# Mutations in a minibinder against a streptococcal DUF4298 protein

The target is a DUF4298 domain-containing protein from an unclassified Streptococcus.

Target sequence: METIEHIKQMEKTLNQGEKSLSQTLDNLEEIQQNLDHYQTLFAYYQSPEWFEHFALDEQGKLPVDLPRGVLSEDGIYNFLATYVSLADKLKEVSDKMSQKLDELRPKD

Starting binder: SETQDRVLSAQILLLISPTRIFASKGAFDGAYAIWDKIFRAAGEIENPEIRQFFLDELARLRAEVERVEREYRAAHQ

Predicted starting complex, target first:
Amino acid sequence: METIEHIKQMEKTLNQGEKSLSQTLDNLEEIQQNLDHYQTLFAYYQSPEWFEHFALDEQGKLPVDLPRGVLSEDGIYNFLATYVSLADKLKEVSDKMSQKLDELRPKD
Amino acid sequence: SETQDRVLSAQILLLISPTRIFASKGAFDGAYAIWDKIFRAAGEIENPEIRQFFLDELARLRAEVERVEREYRAAHQ
């Protein structure tokens, strides 16, 4: 491999990696700041208040242009699936990154 | 996969309370629809011990909803 092409490949890896890792850190910070809001959302779905709001919607008492995906059969249900799947993926990737960092240690 | 089993388990647990709430309000068709959804989800669980645990829990929940419906209909006849 020519020296210039080797440098180009390493520069590309550096730039793409920095972008991907930085965006991921920003997203994880947002998730961490919102964990309590997600718990409130799940608790709301499990509450008598959710049923009362669902009944208002069935009676046509909510504004027709109100976004109401939280009252749908699948909205919060599908969000929980995404939540659990992400938690598992984060554990998996974290473990693999730790393994790769261990490979940087001097052997002797 | 283990992740899919955890997703299904979380989704079933999420809907137990809504099933009971619908039944407590006399909305039995809705309660049974929710129950049917999580019963299908339980059948998709791959780990047989986890699957059987949820099938047993859902059988008890179904019996509870059916009892509530019988009492409701007796009180309104």

None of these binders has been made or tested, so all structures and outcomes are computed predictions.

## Round 1: Ile21Leu+Lys37Arg

Ile21Leu+Lys37Arg ranks worse than the starting design. Binder Ile21 lies against target Ser47, Pro48 and Phe51, whereas leucine, branched differently, reaches only Pro48. Arg37 keeps the salt bridge to target Asp74 but trades the one to Glu73 for a backbone hydrogen bond. Binder Ser17 also loses its hydrogen bond to target Gln46.

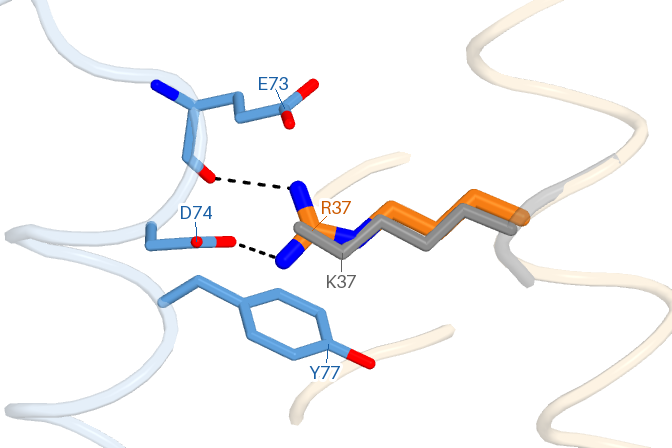
Lys37Arg, with the old side chain gray, the new one orange, and target Glu73, Asp74 and Tyr77 blue. In every panel, a dashed line is a polar contact in that particular model; the description keeps to bonds found in a majority of the models.

## Round 2: Leu15Tyr+Lys37Arg

The calculation disfavors Leu15Tyr+Lys37Arg. In the binder's first helix, Leu15 touches target Tyr45 and Tyr77; tyrosine gives up Tyr45 and hydrogen-bonds to the target's Glu73 backbone. Arg37, in the second helix, holds both salt bridges but leaves target Tyr77. Lost packing may outweigh the new bond.

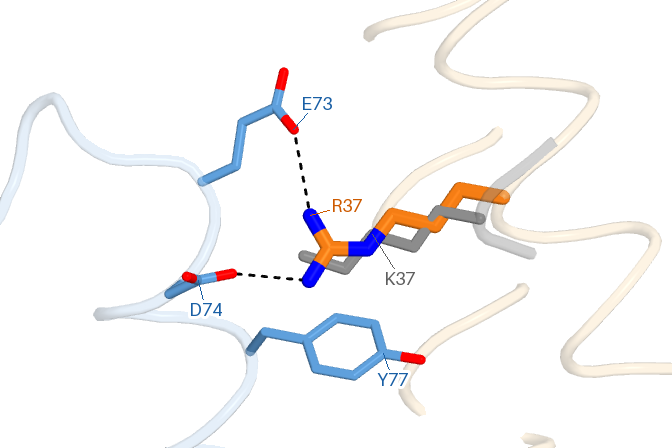
Lys37Arg beside target Glu73, Asp74 and Tyr77.

## Round 3: Ala10Ser+Gln11Ser

Ala10Ser+Gln11Ser ranks far worse. Binder Gln11 hydrogen-bonds to both the backbone and side chain of target Tyr77, and the shorter serine keeps contact but neither bond. Ser10 still meets target Leu80, though a hydroxyl may suit that nonpolar neighbor poorly.

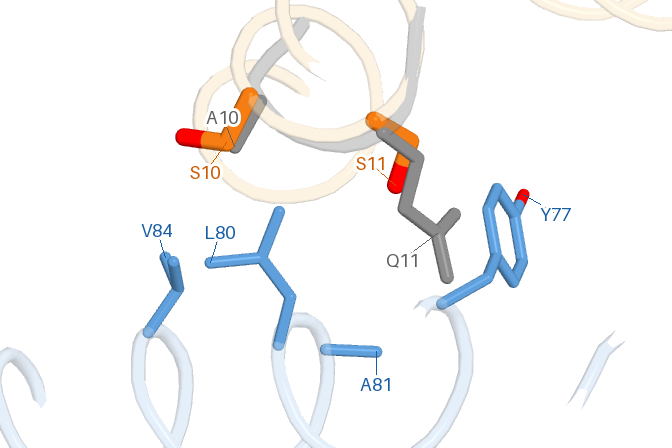
Ala10Ser+Gln11Ser with target Tyr77, Leu80, Ala81 and Val84.

## Round 4: Gln11Tyr+Leu13Tyr

Gln11Tyr+Leu13Tyr is strongly disfavored, and the binder cannot be placed reliably. Binder Leu13 only grazes target Gln46, so losing Gln11's bonds to target Tyr77 is a plausible cause, although either new ring could be too bulky.

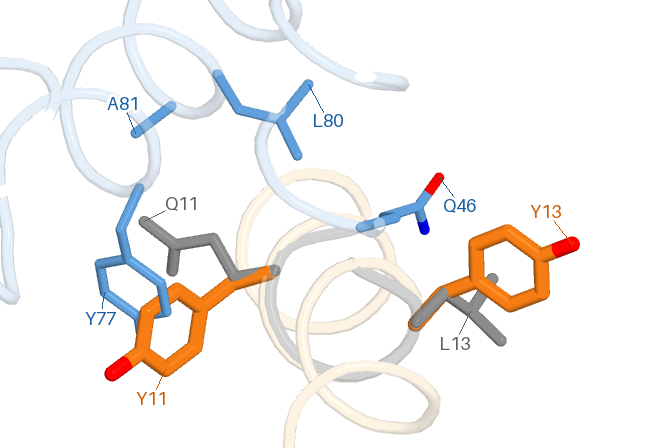
Gln11Tyr+Leu13Tyr laid onto the earlier pose, with target Gln46, Tyr77 and Leu80.

## Round 5: Arg6Val+Ser17Tyr

With Arg6Val+Ser17Tyr, the design ranks far worse and its docking is uncertain. Valine cannot replace Arg6's salt bridge to target Asp88, and tyrosine may not fit where the small Ser17 bonds to the backbone of target Gln46.

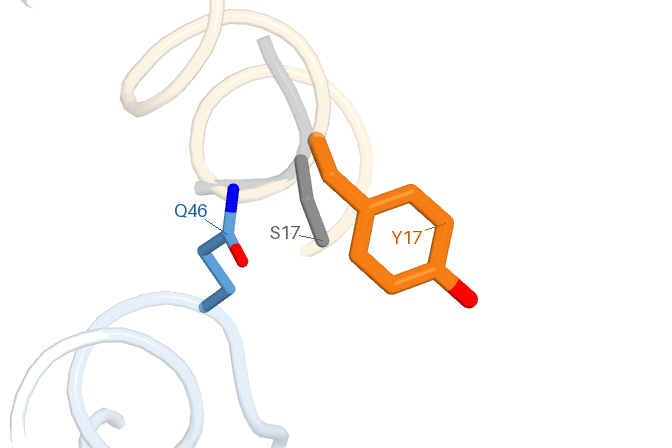
Ser17Tyr laid onto the earlier pose, beside target Gln46.

## Round 6: Arg6His+Ala10Leu

Arg6His+Ala10Leu ranks worse. Histidine, shorter and mostly neutral, turns the salt bridge with target Asp88 into a hydrogen bond and touches target Val84. Binder position 10 shifts from target Leu80 to Val84. The new packing apparently fails to repay these losses.

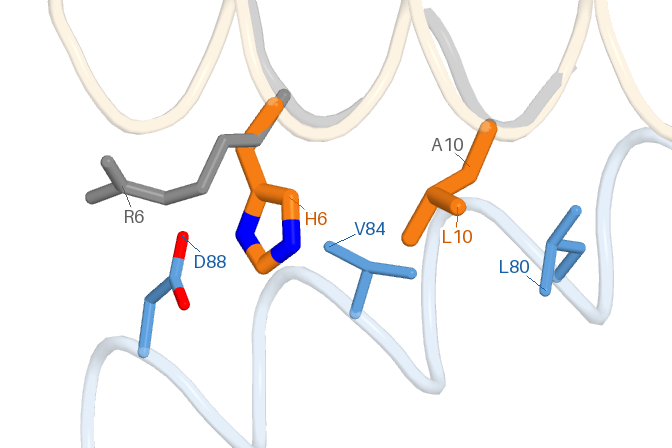
Arg6His+Ala10Leu with target Leu80, Val84 and Asp88.

## Round 7: Leu14Arg+Phe22Trp

The calculation strongly disfavors Leu14Arg+Phe22Trp and yields no dependable complex. Binder Leu14 nestles among target Phe42, Tyr45, Gln46, Ile76 and Leu80, a largely nonpolar site where a charge is probably costly. Tryptophan may also overfill Phe22's place against target Trp50, Phe51 and Phe54.

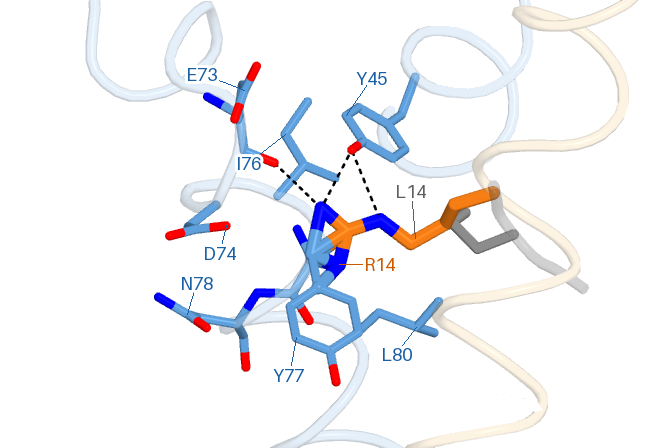
Leu14Arg with target residues including Tyr45, Ile76, Tyr77 and Leu80.

## Round 8: Leu15Val+Glu71Ala

Leu15Val+Glu71Ala ranks better and replaces the start as the best design so far, so both mutations carry forward. The smaller valine retains leucine's contacts with target Tyr45 and Tyr77. Position 71, in the binder's third helix, has no consistent target contact before or after. The contacts do not explain the gain.

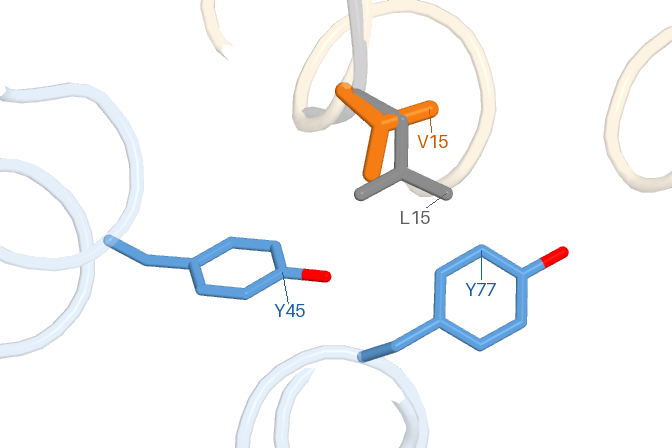
Leu15Val beside target Tyr45 and Tyr77.

## Round 9: Val15Tyr+Phe22Ser

Against the new best design so far, Val15Tyr+Phe22Ser ranks far worse, with no reliable placement. Serine removes the ring that meets target Trp50, Phe51 and Phe54, while tyrosine may crowd valine's spot beside target Tyr45 and Tyr77.

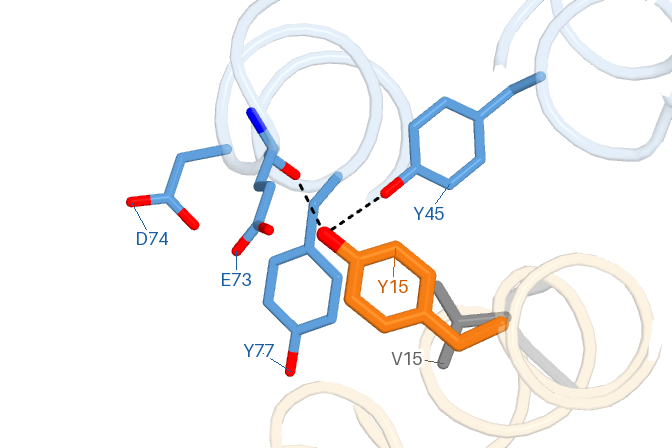
Val15Tyr with target Tyr45, Glu73, Asp74 and Tyr77.

## Round 10: Thr3Ala+Arg6Tyr

Thr3Ala+Arg6Tyr is heavily disfavored, leaving the binding geometry unresolved. Binder Thr3 and Arg6 both hold target Asp88, by a hydrogen bond and a salt bridge. Removing that hydroxyl and charge together probably loosens the start of the helix.

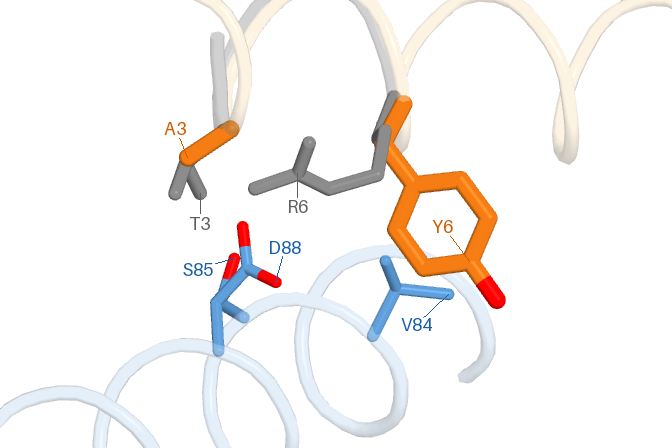
Thr3Ala+Arg6Tyr with target Val84, Ser85 and Asp88.

## Round 11: Arg6Lys+Phe22Ile

Arg6Lys+Phe22Ile ranks worse. Lysine preserves the salt bridge to target Asp88, but Ile22 keeps only Phe51 of the three target aromatics. Binder Ser17 and Ile21 also lose contact with target Gln46 and Phe51, respectively. Thinner packing seems the likelier cause, though neither mutation is tried alone.

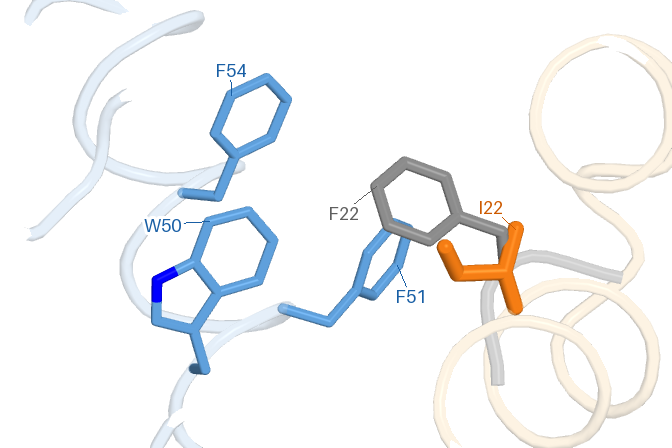
Phe22Ile with target Trp50, Phe51 and Phe54.

## Round 12: Ala10Thr+Leu13Ala

The calculation disfavors Ala10Thr+Leu13Ala. Threonine keeps alanine's contact with target Leu80 and adds Val84, while binder position 13 still just brushes target Gln46. These contacts offer no clear reason; threonine's weaker helix preference may contribute.

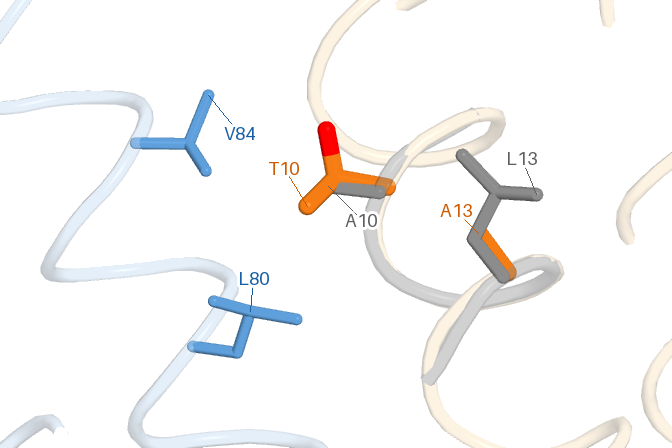
Ala10Thr+Leu13Ala with target Leu80 and Val84.

## Round 13: Ala10Ser+Pro18Glu

Ala10Ser+Pro18Glu ranks far worse and gives no trustworthy pose. Binder Ala10 rests on target Leu80, and binder Pro18 on target Tyr45 and Gln46. Both replacements put polar groups where compact nonpolar side chains sit, which may disturb the fit.

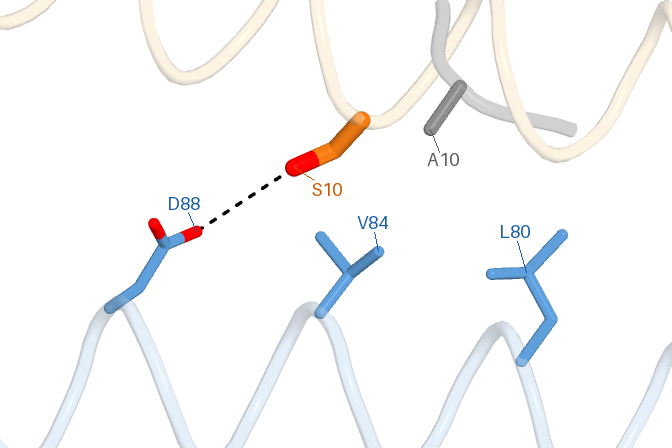
Ala10Ser with target Leu80, Val84 and Asp88.

## Round 14: Val7Asn+Ala10Lys

Val7Asn+Ala10Lys is strongly disfavored. Asn7 abandons valine's packing against target Ala81 and Val84 to hydrogen-bond with Asp88, and Lys10 loses target Leu80 without finding a steady partner. Binder Thr3 and Arg6 release target Asp88 while binder Gln4 moves against it, suggesting that the helix shifts.

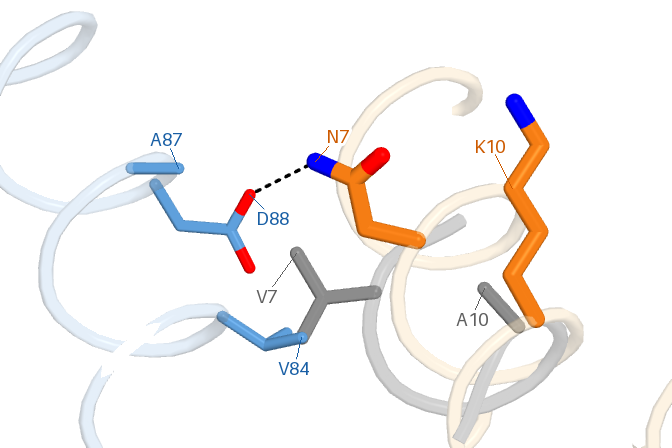
Val7Asn+Ala10Lys with target Val84, Ala87 and Asp88, the old binder laid onto the new pose.

## Round 15: Leu13Ala+Leu14Met

Leu13Ala+Leu14Met ranks about the same and is not kept. Met14 retains leucine's contacts, including the backbone hydrogen bond to target Gln46, and also reaches target Ile76. Binder position 13 stays peripheral. A flexible hydrophobic side chain seems an adequate substitute at 14.

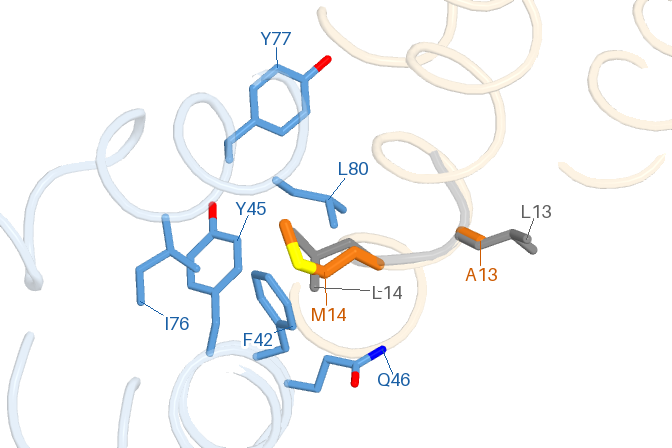
Leu13Ala+Leu14Met with target Phe42, Tyr45, Gln46, Ile76, Tyr77 and Leu80.

## Round 16: Gln11Trp+Pro18Ser

With Gln11Trp+Pro18Ser, the design ranks far worse. Trp11 lies against target Tyr77 and Leu80 but lacks glutamine's bond to the Tyr77 backbone. Ser18 exchanges proline's packing for a hydrogen bond to the target's Tyr45 backbone. Binder Leu14 and Lys37 lose their polar links to target Gln46 and Asp74, respectively, so the disturbance appears to spread.

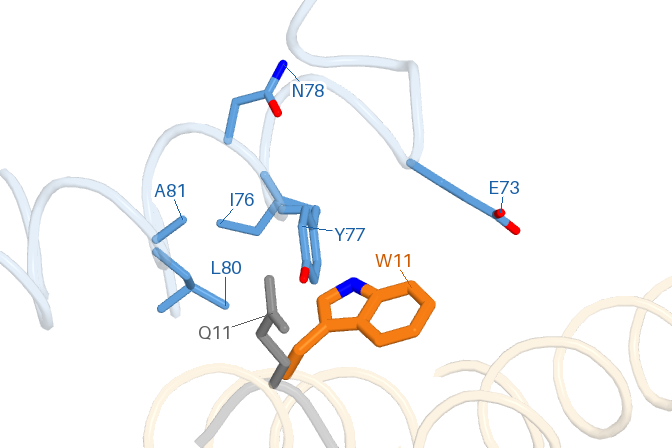
Gln11Trp with target residues including Tyr77, Leu80 and Ala81.

## Round 17: Leu14Gln+Lys25Met

The calculation heavily disfavors Leu14Gln+Lys25Met and cannot settle the binder's position. Glutamine brings a polar amide to the hydrophobic site that accepts leucine or methionine, a likely penalty. Replacing binder Lys25, which leans on target Phe51, may also matter.

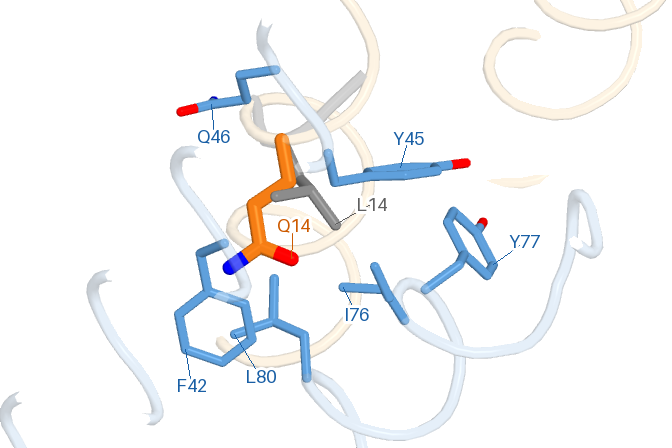
Leu14Gln laid onto the earlier pose, with target Phe42, Tyr45, Ile76 and Leu80.

## Round 18: Ser17Glu+Ile34Arg

Ser17Glu+Ile34Arg is favored, and both mutations join the best design so far. Glu17 touches target Gln46, as serine does. In the binder's second helix, Ile34 has no persistent target contact, while arginine just reaches target Trp50 and Phe54. Glutamate's helix preference or arginine's attraction to aromatic rings might help, but such small contact changes leave the cause open.

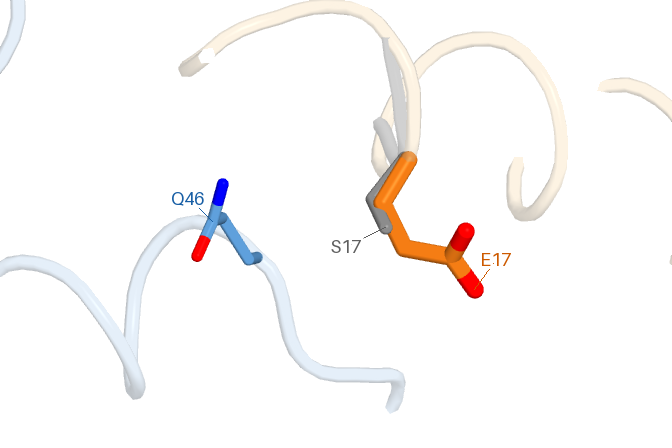
Ser17Glu beside target Gln46.

## Round 19: Thr3Tyr+Gln11Tyr

Thr3Tyr+Gln11Tyr ranks far worse than the updated design. Tyr3 loses threonine's hydrogen bond to target Asp88, and Tyr11 touches target Tyr77 without bonding to its backbone. Binder Val15 and Lys37 both leave that target tyrosine, and Lys37 loses target Asp74, suggesting that the added bulk unseats neighbors.

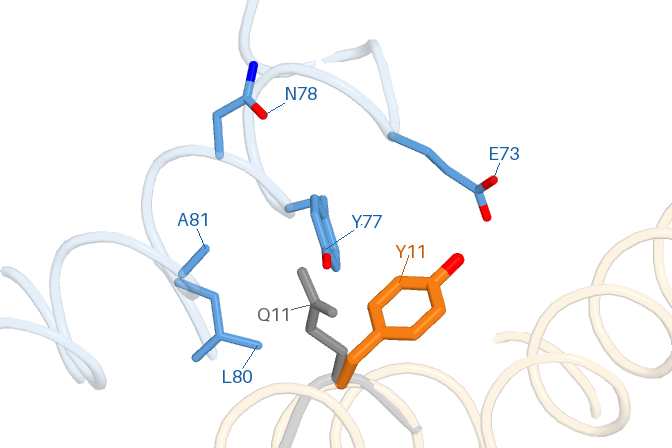
Gln11Tyr with target Glu73, Tyr77, Asn78, Leu80 and Ala81.

## Leu15Val+Ser17Glu+Ile34Arg+Glu71Ala

The best design overall combines rounds 8 and 18. It ranks far better than the start, and its interface is predicted with confidence.

Final binder: SETQDRVLSAQILLVIEPTRIFASKGAFDGAYARWDKIFRAAGEIENPEIRQFFLDELARLRAEVERVERAYRAAHQ

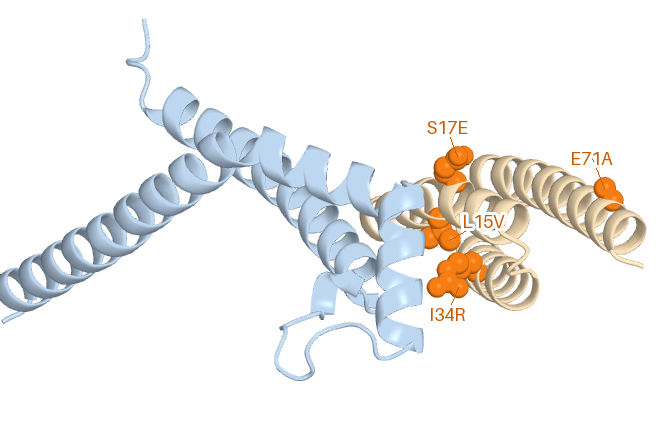
The final complex, with the target pale blue, the binder pale orange and the mutated side chains as orange spheres.

## What the predictions favor

Because mutations come in pairs, preferences at single positions are inferences. The binder's first helix carries most of the interface. The predictions favor leucine or methionine at 14 for the hydrophobic site around target Phe42 and Leu80, and binder Ile21 and Phe22 for the patch around target Phe51. Compact nonpolar residues suit binder positions 7, 10, 15 and 18.

The favored polar partners are binder Thr3 and a positive charge at 6 for target Asp88, binder Gln11 for the target's Tyr77 backbone, and binder Lys37 for target Glu73 and Asp74.

The calculation argues against polar side chains at binder positions 7 and 14, anything larger than alanine at 10, aromatic rings at 11 and 15, and shrinking Phe22. Both favored pairs leave the main hydrophobic and polar anchors in place and change residues around them.